Target, the ribonuclease VapC from Cyanobacteriota: MLVADTNVLIELFQPTANAEAVQAVWASDQDWHLPGLWIPEFRHILLKYLRSGAILLDEALAILADANAQFAHRTISVNTCECLAIAHRHGFSSYVAEFVLLARQLGCPLLTFDRKLLQLFPDVALKPGS

Starting nanobody: QVQLQESGGGLVQAGDSLRLSCTTSGSILSFRTMGWFRQAPGEEREFGASIYFFDRTKYADSVKGRFTISRDNAKNTVYLQMNSLKAEDTAVYYCAASKRYNAVKEEEYQYWGQGTQVTVSS

Computed backbone of the complex, before any changes:
């Protein structure tokens, strides 16, 4: 069981050089959970790929439908007051706090490529392939 | 350059099974869709099957239930298991790869193998 950051999740659908590491984790553990923030973040990442011309609109819509089908029922709420408190304490965005708090709530790793999270939360944050 | 190499073609009897393989020169994960197409003599090349992320698959109606596409990412290999072969399955079979998500149309595939002949005698 693990929590996936949106920048890890996207590698299952729009692979980069990181895809091999992410796919290896998926092959060994398919029990992934995400906070509700993943939906608008994932959609915005797809929009950036659309704007760059890396994907077409019909592709982006198909990816979004598949991601929702696979992960919508794996979405878990976190305490919004605690998100604000941890974000204030550590000086990062409250968006990021949702991922960290979910991982702590579930007692499992947070998979992320975010270097700031890996530095600030080495107790829960893991980079794929490390 | 990306290279695709098919193997496993040959002559078989109607009702037999045959398994085609396609290896890539680089990581198979660099593609979002892998597919098999076929071309019978005098006909246009047609879609057979495709596989993309989460091992989701699509099949042409003519092969659905008889053919199975699969992949082994560690071996950079895509397979086509062909069961209950018919004379109408006689064709050159092409492996193809696409950077597009969920590609099914021929023009959506950028990389092609040279093809392997499958002949089904009645």
């Amino acid at each position: 069981m693990l929590v996936a950051d949106t920048n890890v999740l996207i590698e299952l659908f729009q692979p980069t050089a990181n895809a091999e590491a992410v796919q290896a984790v998926w092959a060994s553990d398919q029990d992934w959970h995400l906070p509700g923030l993943w939906i608008p973040e994932f959609r915005h990442i797809l929009l950036k790929y659309l704007r760059s011309g890396a994907i077409l609109l019909d592709e982006a819509l198909a990816i979004l439908a598949d991601a929702n089908a696979q992960f919508a029922h794996r979405t878990i709420s976190v305490n919004t007051c605690e998100c604000l408190a941890i974000a204030h304490r550590h000086g990062f965005s409250s968006y990021v706090a949702e991922f960290v708090l979910l991982a702590r709530q579930l007692g499992c790793p947070l998979l992320t490529f975010d270097r700031k999270l890996l530095q600030l939360f080495p107790d829960v944050a893991l980079k794929p392939g490390s | 350059q990306v290279q695709l190499q098919e193997s496993g073609g040959g002559l078989v009897q109607a009702g037999d099974s045959l398994r085609l393989s396609c290896t890539t020169s680089g990581s198979i994960l660099s593609f979002r869709t892998m597919g098999w197409f076929r071309q019978a003599p005098g006909e246009e090349r047609e879609f057979g099957a495709s596989i993309y992320f989460f091992d989701r698959t699509k099949y042409a109606d003519s092969v659905k239930g008889r053919f199975t596409i699969s992949r082994d990412n560690a071996k950079n290999t895509v397979y086509l298991q062909m069961n209950s072969l018919k004379a109408e399955d006689t064709a050159v079979y092409y492996c193809a790869a696409s950077k597009r998500y969920n590609a099914v149309k021929e023009e959506e595939y950028q990389y092609w193998g040279q093809g392997t002949q499958v002949t089904v005698s009645s």

The site comprised helical target residues, including L12, F13, W26, E59, A62, I63, D66 and Q70, and loop residues Q14, P15 and A54 to L56. All three nanobody CDRs reached it, and both chains are numbered sequentially. Every structure and binding outcome below was computed, with nothing measured experimentally.

## Step 1: Positions 53 and 100

F53->Y + R100->K was predicted to impair binding severely. Binder F53 had rested against target L12 and F13, while R100 formed salt bridges with target D58 and E59. The variant could not be placed reliably, and the added hydroxyl and lost guanidinium could not be judged separately.

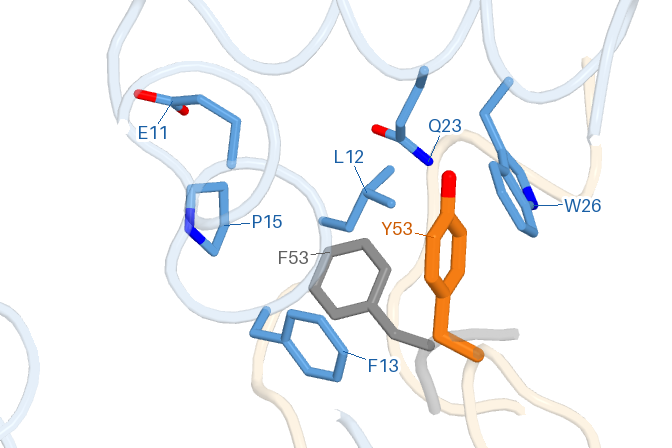
F53->Y near target L12, F13 and W26, with the old side chain gray, the new orange and target residues blue. Only one of the repeated predictions is pictured each time, with dashes for its possible hydrogen bonds; the discussion ignores those that don't recur across predictions.

## Step 2: Positions 58 and 105

K58->Y + K105->R was predicted to leave binding essentially unchanged. Neither position held a persistent target contact before or after, and the starting sequence remained the working design.

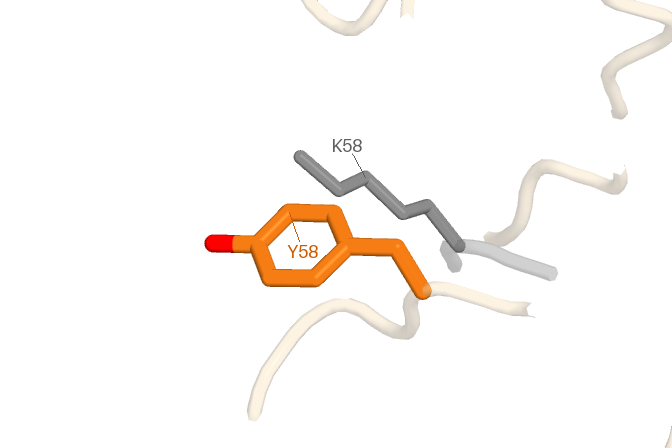
K58->Y, with no target residue near enough to draw.

## Step 3: Positions 99 and 101

K99->R + Y101->V was predicted to diminish binding sharply, leaving no dependable pose. Binder K99 had only grazed target E59, whereas Y101 lay against target F13, E59, A62, I63 and D66 and hydrogen-bonded to D66. Valine lacks both ring and hydroxyl, making it the likelier, though unisolated, cause.

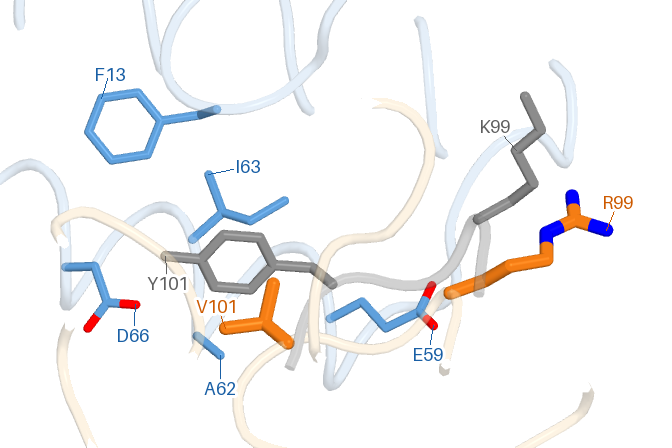
Y101->V + K99->R with target F13, E59, A62, I63 and D66.

## Step 4: Positions 52 and 103

Y52->L + A103->L was predicted to improve binding and became the working design. L52 only brushed target A62 and D66, and L103 made no lasting contact, so any benefit was probably indirect. The pose shifted: binder R32 traded its bonds to target Q14 and E59 for a hydrogen bond to the L12 backbone, and F53 moved from target F13 to W26.

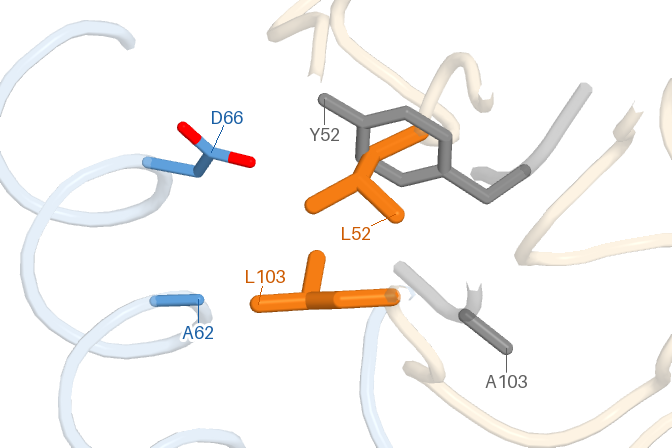
Y52->L + A103->L with target A62 and D66.

## Step 5: Position 32

With R32->K, the nanobody was predicted to bind more weakly. Lysine bonded to target Q14 and E59 but lost arginine's contacts with L12 and F13. In the shifted pose, binder F53 left target W26, and F54 left Q70 and F71. Arginine's longer, flat-ended side chain apparently supported better packing.

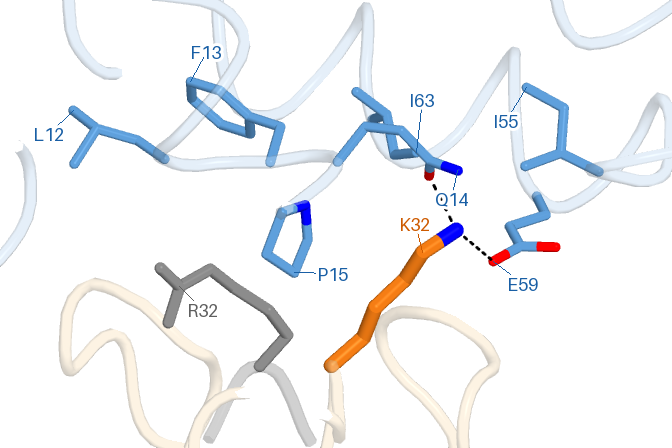
R32->K with target L12, F13, Q14, P15 and E59.

## Step 6: Position 54

F54->L was predicted to impair binding greatly. Leucine kept target F13 and W26 and touched L12, but no longer reached Q70 or F71. This largely aromatic patch seemed to require the breadth of a phenyl ring.

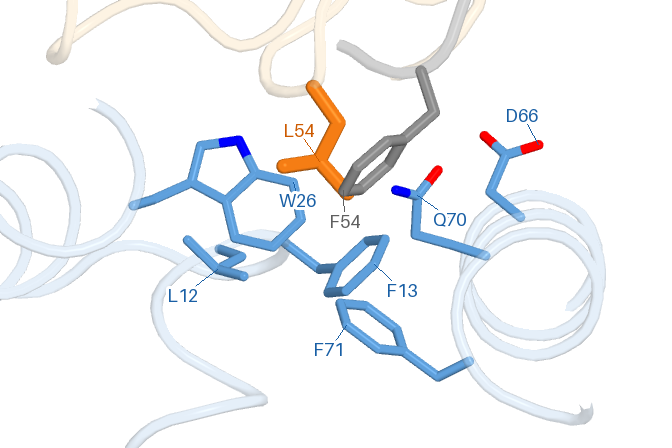
F54->L with target L12, F13, W26, Q70 and F71.

## Step 7: Positions 30 and 58

S30->K + K58->Y was predicted to boost binding and was carried forward. K30, like serine, skimmed target Q23, and Y58 lightly touched target A62. Elsewhere, binder F54 exchanged target F71 for D66, and L103 met target D58. K58->Y had shown no benefit in step 2, so the gain may have depended on K30 or the altered pose.

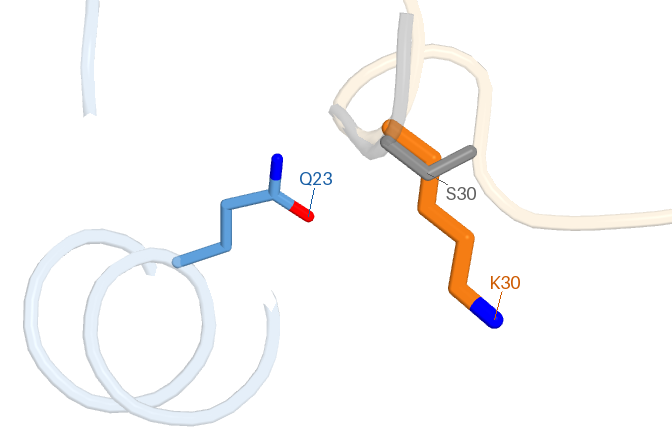
S30->K beside target Q23.

## Step 8: Position 53

The F53->L variant was predicted to bind far more weakly. Phenylalanine had packed against target W26, whereas leucine merely grazed L12. New polar contacts from binder R32 and R100 did not compensate, suggesting that the ring-to-ring contact mattered more.

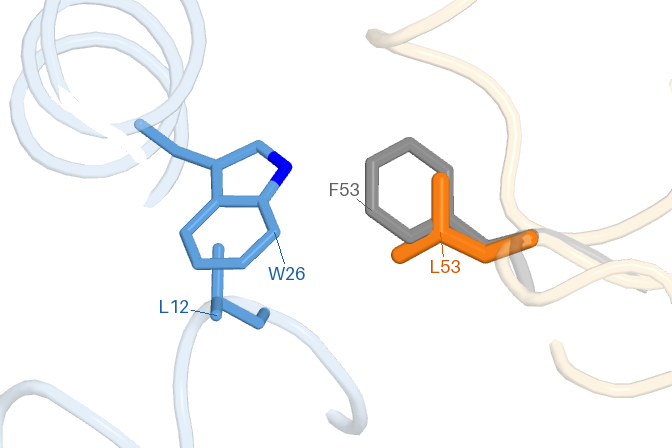
F53->L with target L12 and W26.

## Step 9: Position 58

Y58->I was predicted to diminish binding. The light contact with target A62 disappeared, and the step 7 contacts of binder F54 with target D66 and L103 with target D58 went too. Tyrosine may therefore have helped position this particular design.

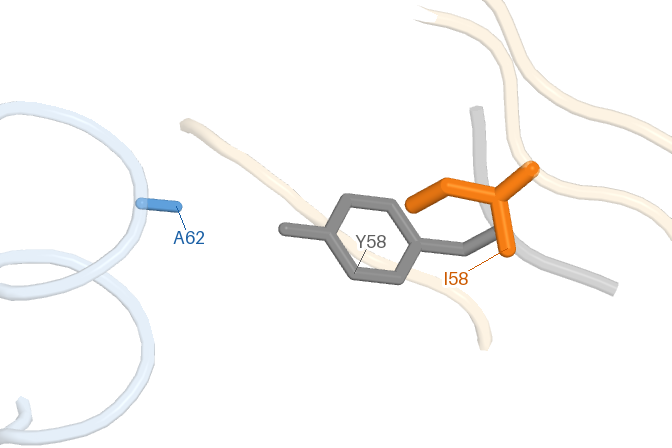
Y58->I near target A62.

## Step 10: Position 103

L103->F was predicted to improve binding and entered the working design. Leucine had lain against target D58 and E59; phenylalanine covered E59 and A62, with a backbone hydrogen bond to E59. Binder Y101 gained a backbone-to-backbone hydrogen bond with target F13, and N102 bonded to target Q14. The larger ring plausibly seated CDR3 more snugly.

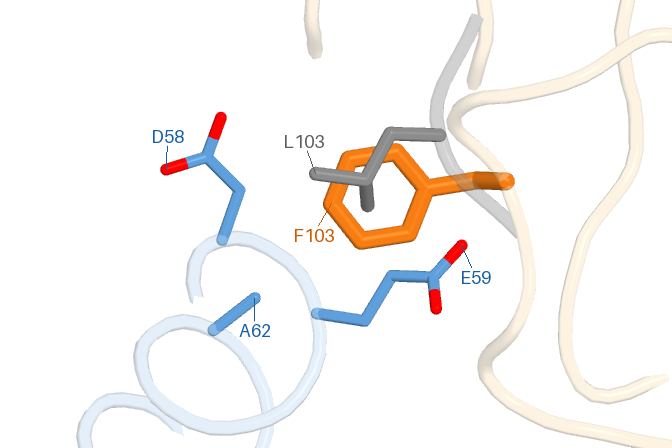
L103->F with target D58, E59 and A62.

## Step 11: Positions 103 and 108

F103->L + E108->N was predicted to impair binding. Leucine returned to target D58, and the new Y101 and N102 hydrogen bonds vanished, while N108 only brushed target L56 and E59. This largely mirrored step 10, pointing to the loss of phenylalanine.

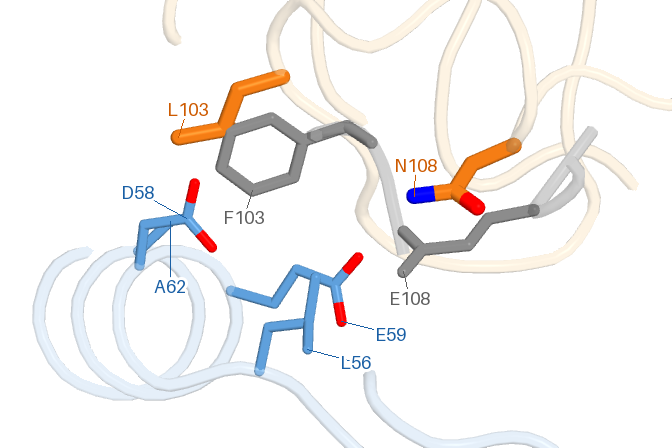
F103->L + E108->N with target L56, D58, E59 and A62.

## Step 12: Position 102

After N102->S, the design was predicted to bind more weakly. Asparagine had hydrogen-bonded to target Q14, E59 and the A54 backbone. Serine, probably too short to bridge them, held no stable contact, and binder Y101 and F103 each lost a backbone hydrogen bond.

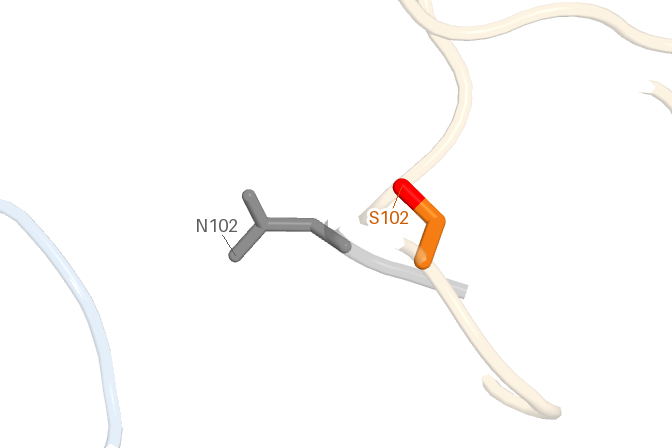
N102->S, with the old binder overlaid on the new pose and no target residue within drawing range.

## Step 13: Positions 52 and 100

L52->R + R100->K was predicted to diminish binding drastically, although R52 formed a salt bridge with target D66. Binder R100 had hydrogen-bonded to target Q14 and the P15 backbone; lysine only grazed E59. Either the lost guanidinium or crowding near D66, already paired with binder R56, could have been responsible.

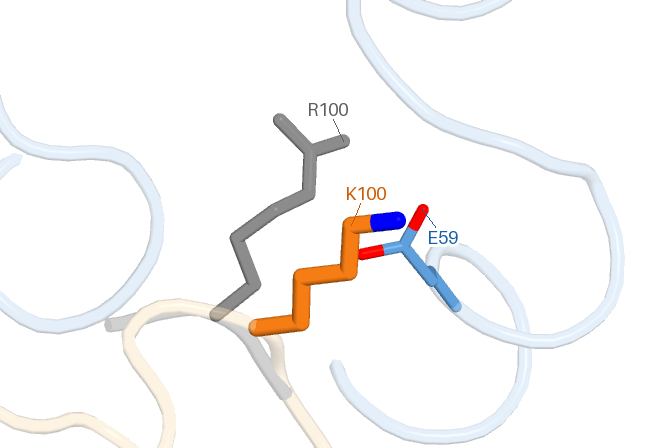
R100->K near target E59, with the old binder overlaid on the new pose.

## Step 14: Positions 54 and 102

F54->Y + N102->Q was predicted to impair binding heavily, and no credible pose emerged. A hydroxyl may have fitted poorly where binder F54 met target F13, W26, D66 and Q70, or the longer glutamine may have misaligned the hydrogen bonds of N102.

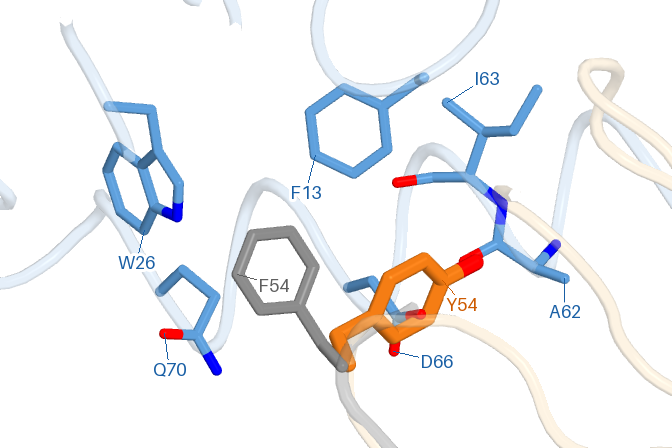
F54->Y with target F13, W26, D66 and Q70, the variant overlaid on the earlier pose.

## Step 15: Positions 56 and 102

The R56->Y + N102->S variant was predicted to bind more weakly. Y56 gave up the salt bridge to target D66 but packed along A65, D66 and A69. S102 again lacked asparagine's hydrogen bonds, and a pose shift pulled binder R32 off target F13, P15 and Q23. Because N102->S was unfavorable alone, the effect of Y56 remained unresolved.

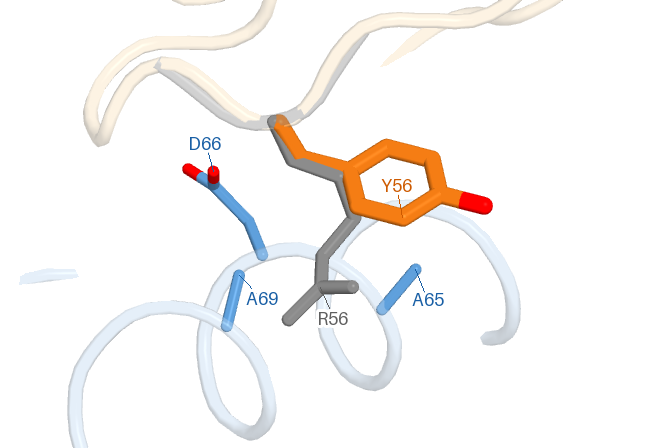
R56->Y with target A65, D66 and A69, the old binder overlaid on the new pose.

## Step 16: Positions 100 and 101

R100->L + Y101->F was predicted to diminish binding steeply, with no trustworthy placement. The pair removed the guanidinium by target Q14 and P15 and the hydroxyl that presumably bonded to target D66. Either polar group could have been decisive.

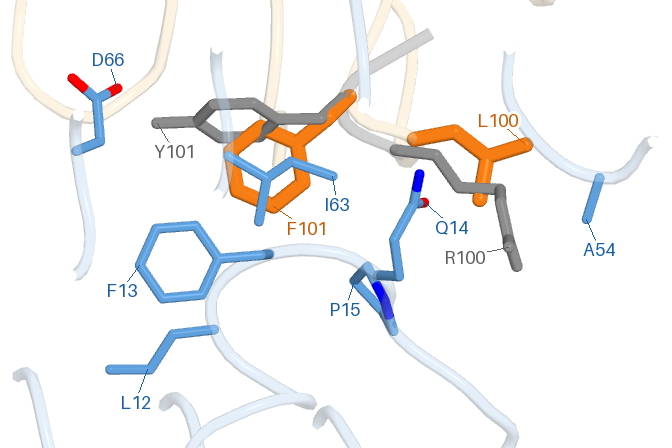
R100->L + Y101->F with target F13, Q14, P15 and D66, the variant overlaid on the earlier pose.

## Step 17: Positions 53 and 54

F53->M + F54->L was predicted to impair binding profoundly and gave no reliable pose. Both rings facing target W26 were lost, consistent with the single substitutions in steps 6 and 8.

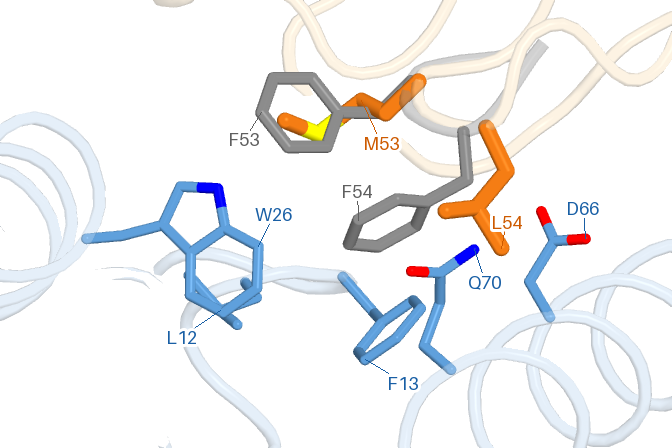
F53->M + F54->L with target F13, W26, D66 and Q70, the variant overlaid on the earlier pose.

## Final design and target preferences

The best design, from step 10, carried S30->K + Y52->L + K58->Y + A103->F. It had a confidently modelled interface and was predicted to bind far more tightly than the start.

Final nanobody: QVQLQESGGGLVQAGDSLRLSCTTSGSILKFRTMGWFRQAPGEEREFGASILFFDRTYYADSVKGRFTISRDNAKNTVYLQMNSLKAEDTAVYYCAASKRYNFVKEEEYQYWGQGTQVTVSS

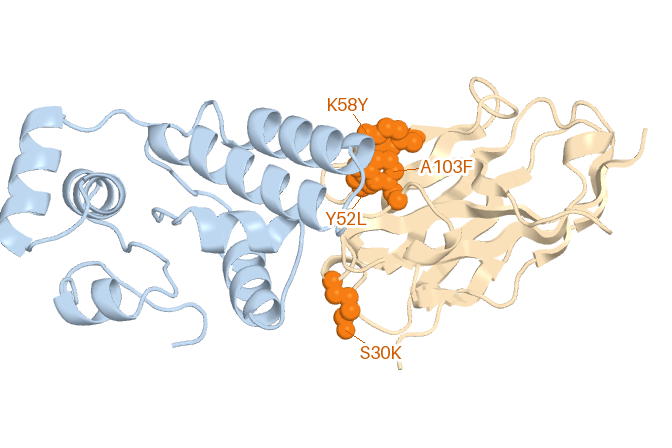
The final complex, target pale blue and binder pale orange, with substituted side chains as orange spheres.

The predictions favored phenylalanine at binder position 53 against target W26, at 54 across target F13, W26 and Q70, and at 103 over target E59 and A62. They also favored arginine at 32 for the target L12 backbone, asparagine at 102 to link target Q14, E59 and A54, and tyrosine over isoleucine at the peripheral position 58. Binder R100 by target Q14 and P15, Y101 spanning target F13 to D66, and R56 paired with D66 appeared worth keeping, although none was substituted alone.

The models argued against replacing the interface rings with aliphatic side chains, shortening N102, or treating lysine as equivalent to arginine at the interface. New salt bridges did not rescue variants that lost packing and backbone hydrogen bonds.